Q: The target is the sulfur reduction protein DsrE from Methanobacteriales: MKSALIIIDRAPYGCENAFSGLYIVIACLNSSLDADVLLMEDGVYAAVADQVSEAIGYPNVEELTYLIFPEGSVFVHERSLKERGLEEEDLVEAAEIINDEELHEILSAKSETAILKI

The starting binder is a nanobody: EVKLVESGGGLVQPGGSLRLSCAASGRIFSIPPMGWYRQTPGKQRDLVAGINRNGFTKYGDSVKGRFTISRDNTKNTVYLQMNSLKPEDTAVYYCAAKILLYGEGLPTYYWGQGTQVTVSS

Predicted complex (target, then binder):
Amino acid sequence: MKSALIIIDRAPYGCENAFSGLYIVIACLNSSLDADVLLMEDGVYAAVADQVSEAIGYPNVEELTYLIFPEGSVFVHERSLKERGLEEEDLVEAAEIINDEELHEILSAKSETAILKI
Amino acid sequence: EVKLVESGGGLVQPGGSLRLSCAASGRIFSIPPMGWYRQTPGKQRDLVAGINRNGFTKYGDSVKGRFTISRDNTKNTVYLQMNSLKPEDTAVYYCAAKILLYGEGLPTYYWGQGTQVTVSS
């Protein structure tokens, strides 16, 4: 196994759950394992830029995605964004919006990628 | 097949400038994050600068303010403008890109052959 893809398709209803996939990618990269995160469906909310991380212990999503970049990618599914009324301007700058064709190609990943859905 | 070709390295005096370029070619499905890494003997490669297809950039702490990364998406080419060069910047500089190829699934890192930058008085 030489790489991991972390898929998040559920909304972040608590701070730990919302960011577990990002922490997993960071841990993989720190261990020299290639890793990416894919946000789709309600999971796209994890990439929304938010400045309410002060005082209450929420991680800063912009900071986490900055740590991942450029070795790892934060992919955000375009159609999932449109279905929820979200646009590129709503997201952290490191996010890379992908269309359905790119999503299909990424999900066609071959045998050497571990896929972890959270 | 992906090919990354660096150019622009060389010998320069302290305080001088160099501009590196790297062109990516092949059957590239989507425009990848691209960047520059550097390596001195006996050390691992360190990030110098990275840039995504939307222009978001990240710089290593030791080069911030002195180096500028840019890219031309129509040519899949990344540039590194290196100003105020110091002897500590002496290293082999590698172009890297996380490229999604048709039929290959998840993007993987591709590396150039490296170009030597030497800053010496």
């Amino acid at each position: 196994m030489k790489s991991a893809l972390i898929i998040i398709d559920r909304a972040p209803y608590g701070c730990e759950n919302a960011f577990s996939g990002l922490y997993i990618v960071i841990a993989c990269l720190n261990s020299s394992l290639d890793a990416d995160v894919l946000l789709m469906e309600d999971g796209v909310y994890a990439a929304v830029a938010d400045q309410v991380s002060e005082a209450i212990g929420y991680p800063n999503v912009e900071e986490l995605t900055y740590l991942i970049f450029p070795e790892g990618s934060v992919f955000v599914h375009e159609r999932s964004l449109k279905e929820r009324g979200l646009e590129e301007e709503d997201l952290v700058e490191a996010a890379e919006i992908i269309n359905d064709e790119e999503l299909h190609e990424i999900l066609s990943a071959k045998s050497e990628t571990a896929i972890l859905k959270i | 097949e992906v090919k990354l070709v660096e150019s622009g390295g060389g010998l320069v005096q302290p305080g001088g400038s160099l501009r590196l370029s790297c062109a990516a070619s092949g059957r590239i499905f989507s425009i990848p994050p691209m960047g520059w890494y550097r390596q001195t003997p006996g050390k691992q490669r360190d990030l110098v600068a990275g840039i995504n297809r939307n222009g978001f950039t990240k710089y290593g702490d030791s080069v911030k303010g002195r180096f500028t990364i840019s890219r031309d998406n129509t040519k899949n080419t990344v540039y590194l403008q290196m100003n105020s060069l110091k002897p500590e910047d002496t290293a082999v500089y590698y172009c890297a890109a996380k490229i999604l190829l048709y039929g290959e699934g998840l993007p993987t890192y591709y590396w150039g052959q490296g170009t030597q930058v030497t800053v010496s008085s």

Where do they meet?

A: The target offers an exposed patch around Tyr66, Phe69, Pro70 and Phe75, bordered by acidic residues including Asp36, Glu88, Glu101, Glu102 and Glu105. All three binder CDR loops reach it. Numbering is sequential along each chain and follows no antibody scheme. Every structure and binding outcome here is predicted by a model, not measured.

Q: With the starting design as the template, what does changing binder isoleucine 51 to glutamate do?

A: Ile51, in CDR2, only grazes target Phe69. Computed binding holds steady, and the template stays. Glutamate makes the same glancing contact, suggesting this side chain contributes little.

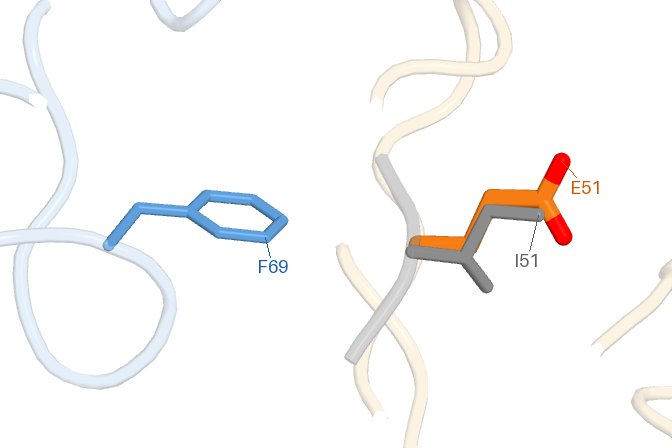
Isoleucine 51 to glutamate beside target Phe69, with the old side chain gray, the new one orange and target residues blue. Only one of the repeated predictions is pictured each time, with dashes for its possible hydrogen bonds; the text counts only contacts that most of the models share.

Q: And arginine 53 to asparagine?

A: Arg53, in CDR2, forms a salt bridge with target Glu102 and a hydrogen bond to the target's Ile97 backbone. Predicted binding is about the same, so the template keeps arginine. Asparagine finds no lasting partner, which suggests those bonds are dispensable here.

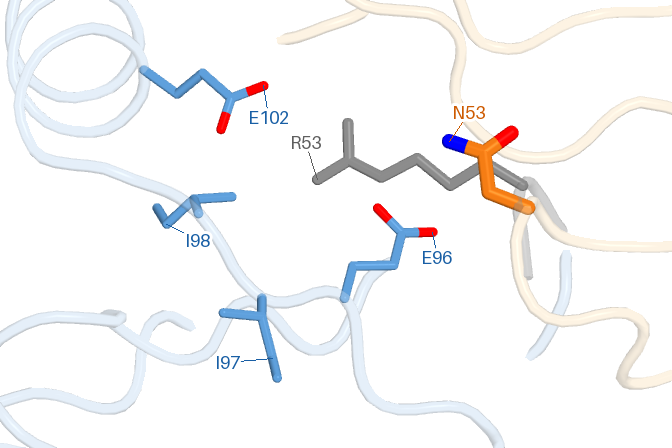
Arginine 53 to asparagine, with target Glu96, Ile97 and Glu102.

Q: What about asparagine 52 to arginine with glycine 103 to lysine?

A: Asn52, in CDR2, lies against target Phe69 and bonds to the Glu93 backbone, while the backbone of CDR3's Gly103 bonds to target Glu105. This variant is expected to be a weaker binder. Arg52 adds a salt bridge to target Glu88 and Lys103 keeps the backbone bond, but binder Glu104 and Tyr109 each lose a hydrogen bond. CDR3 may sit less well, though neither replacement can be singled out.

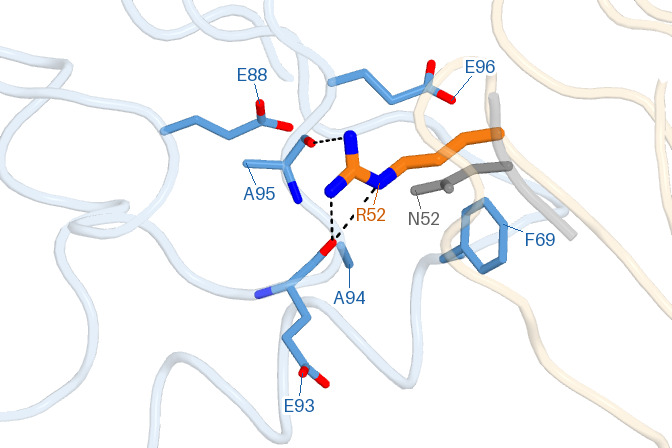
Asparagine 52 to arginine, with target Phe69, Glu88 and Glu93.

Q: How does arginine 53 to tyrosine fare with glutamate 104 to tryptophan?

A: Arg53 reaches target Ile97 and Glu102, and the backbone of CDR3's Glu104 bonds to target Glu105. Computed binding goes down sharply. No reliable binding arrangement emerges, so contacts cannot explain the drop.

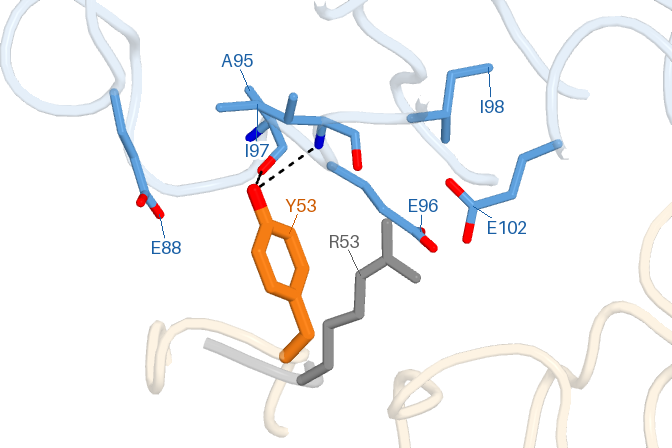
Arginine 53 to tyrosine, with target Glu96, Ile97 and Glu102.

Q: And asparagine 52 to tryptophan with glycine 103 to tryptophan?

A: In the template, Asn52 meets target Phe69 and Glu93, and Gly103 meets target Glu105. The pair is predicted to destabilize the complex greatly. The nanobody sits differently, with Trp52 against target Glu96 and Trp103 lacking a stable contact. The large rings may not fit the original arrangement.

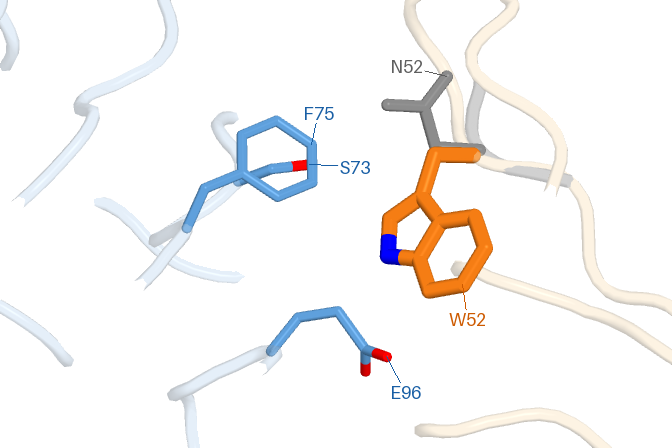
Asparagine 52 to tryptophan, with the old binder overlaid on the new pose, near target Ser73, Phe75 and Glu96.

Q: What follows from lysine 98 to threonine with tyrosine 102 to tryptophan?

A: Both lie in CDR3. Lys98 pairs with target Asp36 and bonds to the Glu71 backbone, whereas Tyr102 just brushes target Glu105. Predicted binding is far weaker, with no dependable placement of the nanobody. Losing the lysine's charge is a plausible cause, but this trial does not isolate it.

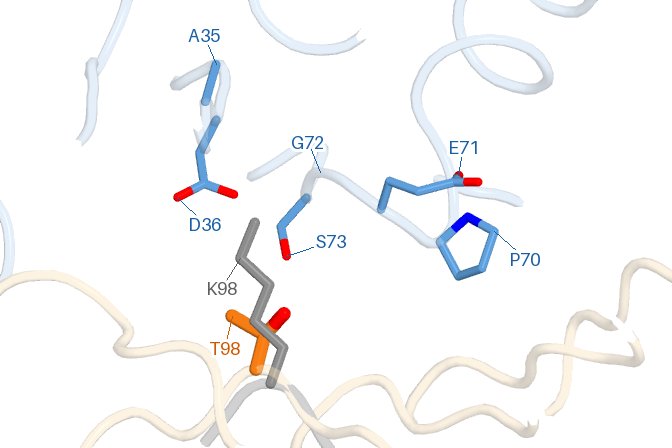
Lysine 98 to threonine, with target Asp36, Glu71 and Ser73.

Q: What about tyrosine 109 to threonine?

A: Tyr109, in CDR3, rests on target Glu71 and bonds to the backbone there and at Pro70. Computed binding is essentially unchanged, and the starting design remains the template. Threonine only skims target Asp34, but the binder's framework Tyr37 now leans on target Glu71, perhaps compensating.

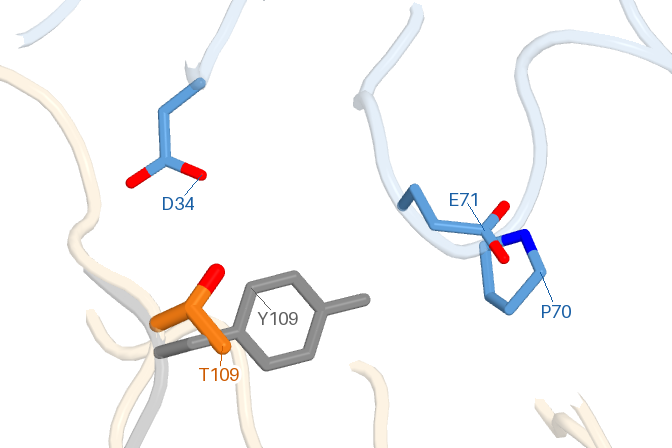
Tyrosine 109 to threonine, with target Asp34, Pro70 and Glu71.

Q: And tyrosine 102 to arginine with proline 107 to serine?

A: Tyr102 hardly reaches target Glu105, and Pro107, also in CDR3, sits against target Phe75. The variant is expected to be a stronger binder and becomes the template. Arg102 forms a salt bridge with target Glu101, while Ser107 has no consistent partner. In CDR1, Ser30 gains a bond to target Glu102 and Pro32 meets target Phe75. A positive charge probably suits this acidic helix, although the two replacements come together.

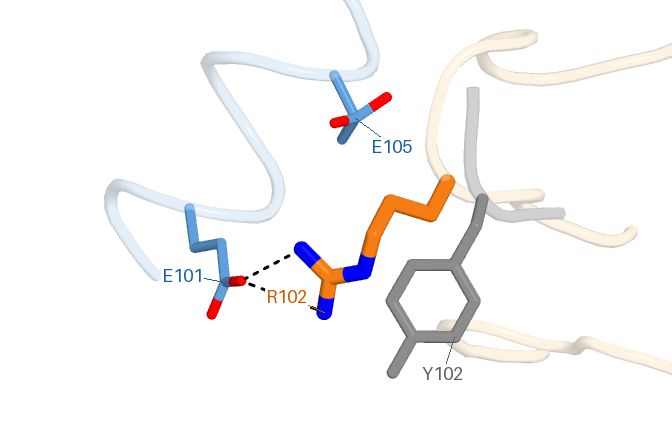
Tyrosine 102 to arginine, with target Glu101 and Glu105.

Q: What happens on changing that arginine 102 to glutamine?

A: Arg102 pairs with target Glu101. With glutamine, computed binding goes down, so arginine stays. The salt bridge disappears, along with those contacts of binder Ser30 and Pro32. Since glutamine is polar but neutral, the result supports a role for the charge.

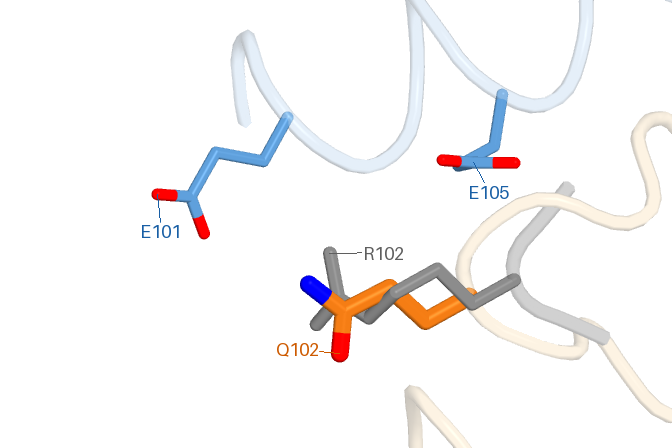
Arginine 102 to glutamine, with target Glu101 and Glu105.

Q: And phenylalanine 29 to lysine?

A: Phe29, in CDR1, lies across target Glu101, Glu102 and Glu105. The replacement is predicted to destabilize the complex. Lysine settles on none of these acids, and nearby binder Ser30 and Pro32 lose contacts. The ring probably supplies a broad surface against the glutamates' carbon chains that a flexible lysine cannot.

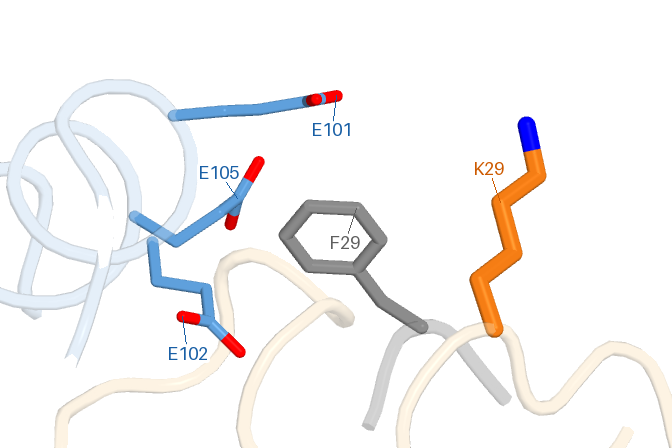
Phenylalanine 29 to lysine, with target Glu101, Glu102 and Glu105.

Q: How about phenylalanine 56 to valine?

A: Phe56, in CDR2, nestles among target Tyr66, Phe69, Glu93 and Ala94. Predicted binding is much weaker. Of these, valine touches only Glu93, and binder Asn52 loses its bond to that residue's backbone. Valine seems too short to reach the target's rings.

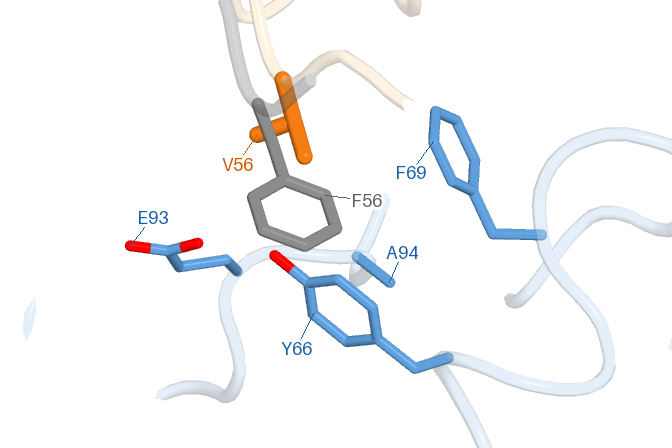
Phenylalanine 56 to valine, with target Tyr66, Phe69, Glu93 and Ala94.

Q: And phenylalanine 56 to lysine with threonine 108 to asparagine?

A: Phe56 occupies that same patch, and CDR3's Thr108 contacts target Asp34. This design is expected to be a weaker binder. Lys56 reaches target Phe69 and forms a salt bridge with Glu93 but misses Tyr66 and Ala94, while binder Asn108 makes only faint contacts. Charge apparently cannot replace the ring, though Asn108 may share the blame.

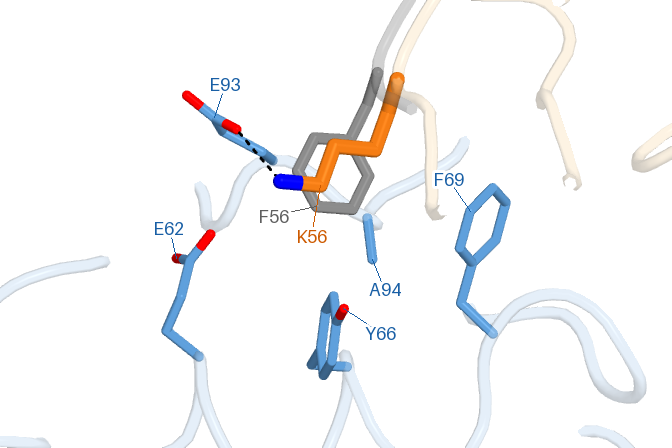
Phenylalanine 56 to lysine, with target Tyr66, Phe69 and Glu93.

Q: What does asparagine 54 to arginine do?

A: Asn54, in CDR2, hydrogen-bonds to target Glu88 and the Ala95 backbone. Computed binding goes up, and Arg54 joins the template. It forms a salt bridge with target Glu88 and bonds to the backbone of Glu88, Val92 and Ala95. Its reach and many hydrogen-bond donors likely suit this acidic stretch, even though binder Arg102 loses its salt bridge.

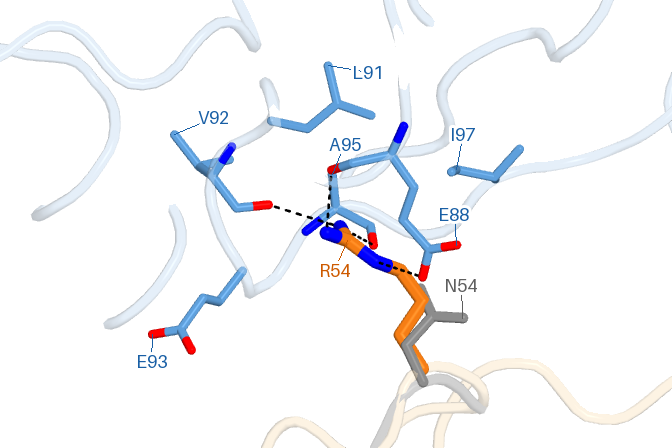
Asparagine 54 to arginine, with target Glu88, Val92, Glu93 and Ala95.

Q: What about leucine 100 to tyrosine with tyrosine 109 to isoleucine?

A: In CDR3, Leu100 touches target Glu102, Glu105 and Ile106. Tyr109 rests on target Pro70 and Glu71, with its backbone bonded to Asp34. Predicted binding is weaker. Tyr100 bonds to target Asp36 and touches Phe75 and Ile106, while Ile109 contacts only target Asp34. Giving up either the helix glutamates or the loop could account for the loss.

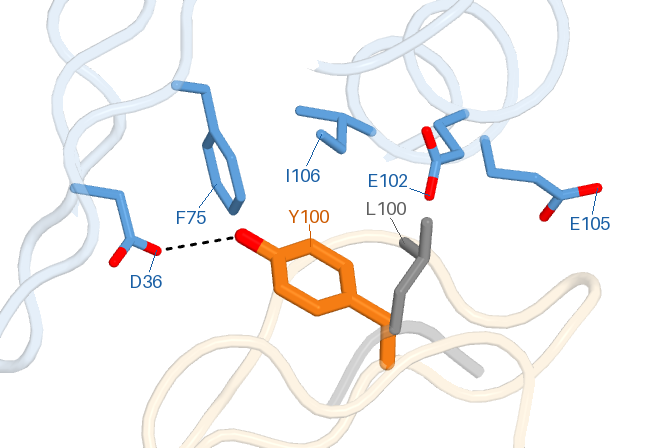
Leucine 100 to tyrosine, with target Asp36, Phe75, Glu102, Glu105 and Ile106.

Q: And tyrosine 109 to methionine alone?

A: Tyr109 again starts against target Asp34, Pro70 and Glu71. Computed binding stays level, and the template keeps tyrosine. Methionine retains the Asp34 bond and the Glu71 contact, so the ring appears unnecessary.

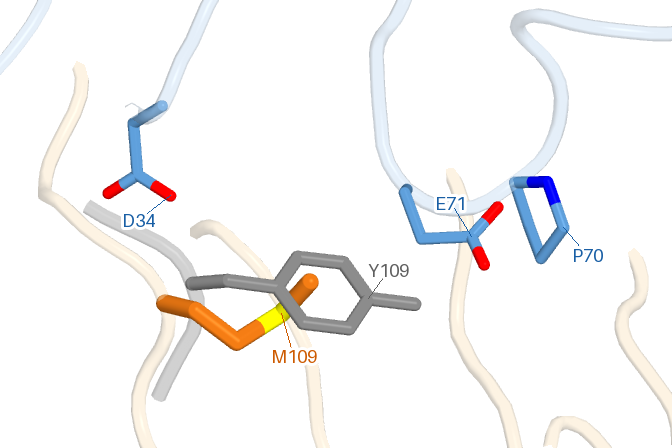
Tyrosine 109 to methionine, with target Asp34, Pro70 and Glu71.

Q: What comes of returning serine 107 to proline?

A: Ser107 lightly touches target Asp34. Predicted binding is similar, leaving the template as it is. Proline regains target Phe75 while binder Pro32 loses it, possibly an even trade.

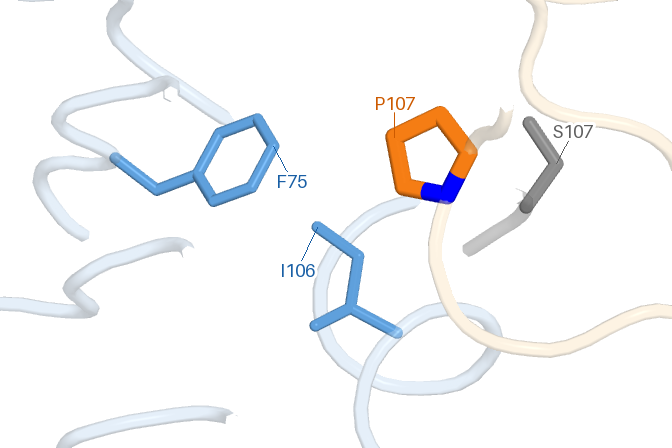
Serine 107 to proline, with target Phe75 and Ile106.

Q: And proline 33 to serine together with serine 107 to proline?

A: Pro33, in CDR1, lies against target Pro70, and Ser107 grazes target Asp34. The pair is predicted to stabilize the complex, and both enter the template. Ser33 only brushes target Phe69 and Pro70, Pro107 meets target Phe75 and Ile106, and Arg54 gains a bond to the target's Glu93 backbone. Since Pro107 alone changes little, Ser33 seems to matter, at least in its company, perhaps by letting the loops settle.

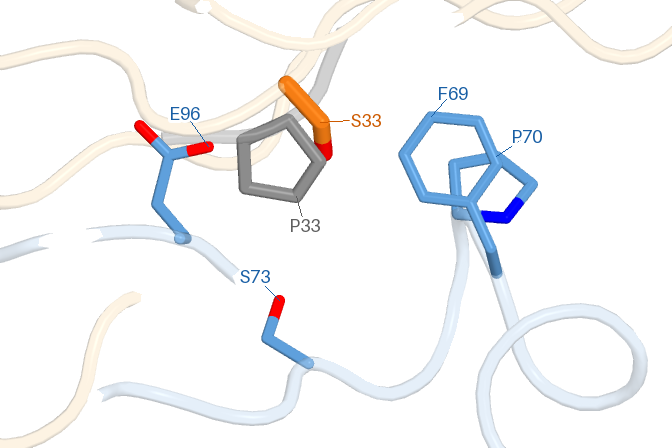
Proline 33 to serine, with target Phe69, Pro70, Ser73 and Glu96.

Q: Which design is best overall?

A: This last template, carrying Ser33, Arg54 and Arg102, with Pro107 as at the start. Its predicted binding is far stronger than the starting design's, and its interface is modelled with confidence.

Its sequence is: EVKLVESGGGLVQPGGSLRLSCAASGRIFSIPSMGWYRQTPGKQRDLVAGINRRGFTKYGDSVKGRFTISRDNTKNTVYLQMNSLKPEDTAVYYCAAKILLRGEGLPTYYWGQGTQVTVSS

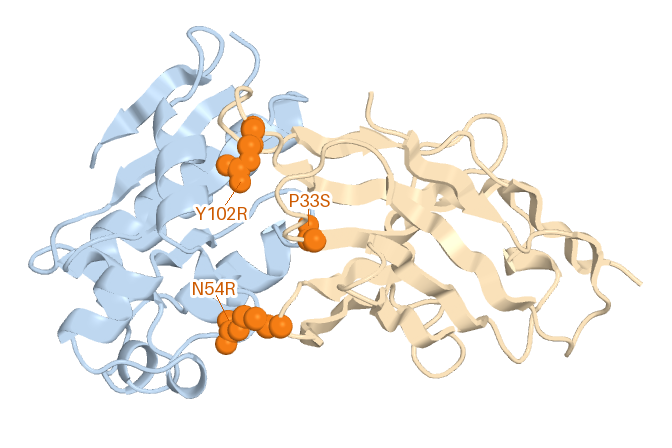
The whole final complex, with the target pale blue, the binder pale orange and side chains that differ from the start as orange spheres.

Q: What does this target want from a binder?

A: The predictions favor aromatic rings at binder positions 56 and 29, one against target Tyr66 and Phe69, the other along the acidic helix. They favor arginine at 54, facing target Glu88, and at 102, although the latter's salt bridge is absent from the final complex. Serine at 33 does well alongside proline at 107. Binder Lys98, which pairs with target Asp36, and Leu100 look worth keeping, on evidence from paired replacements only. Positions 51, 53 and 109 tolerate the single replacements tried.

The predictions argue against making binder positions 52 and 103 bulky together, pairing large aromatics at 53 and 104, shrinking Phe56, or trading either contact phenylalanine for lysine just because the target is acidic.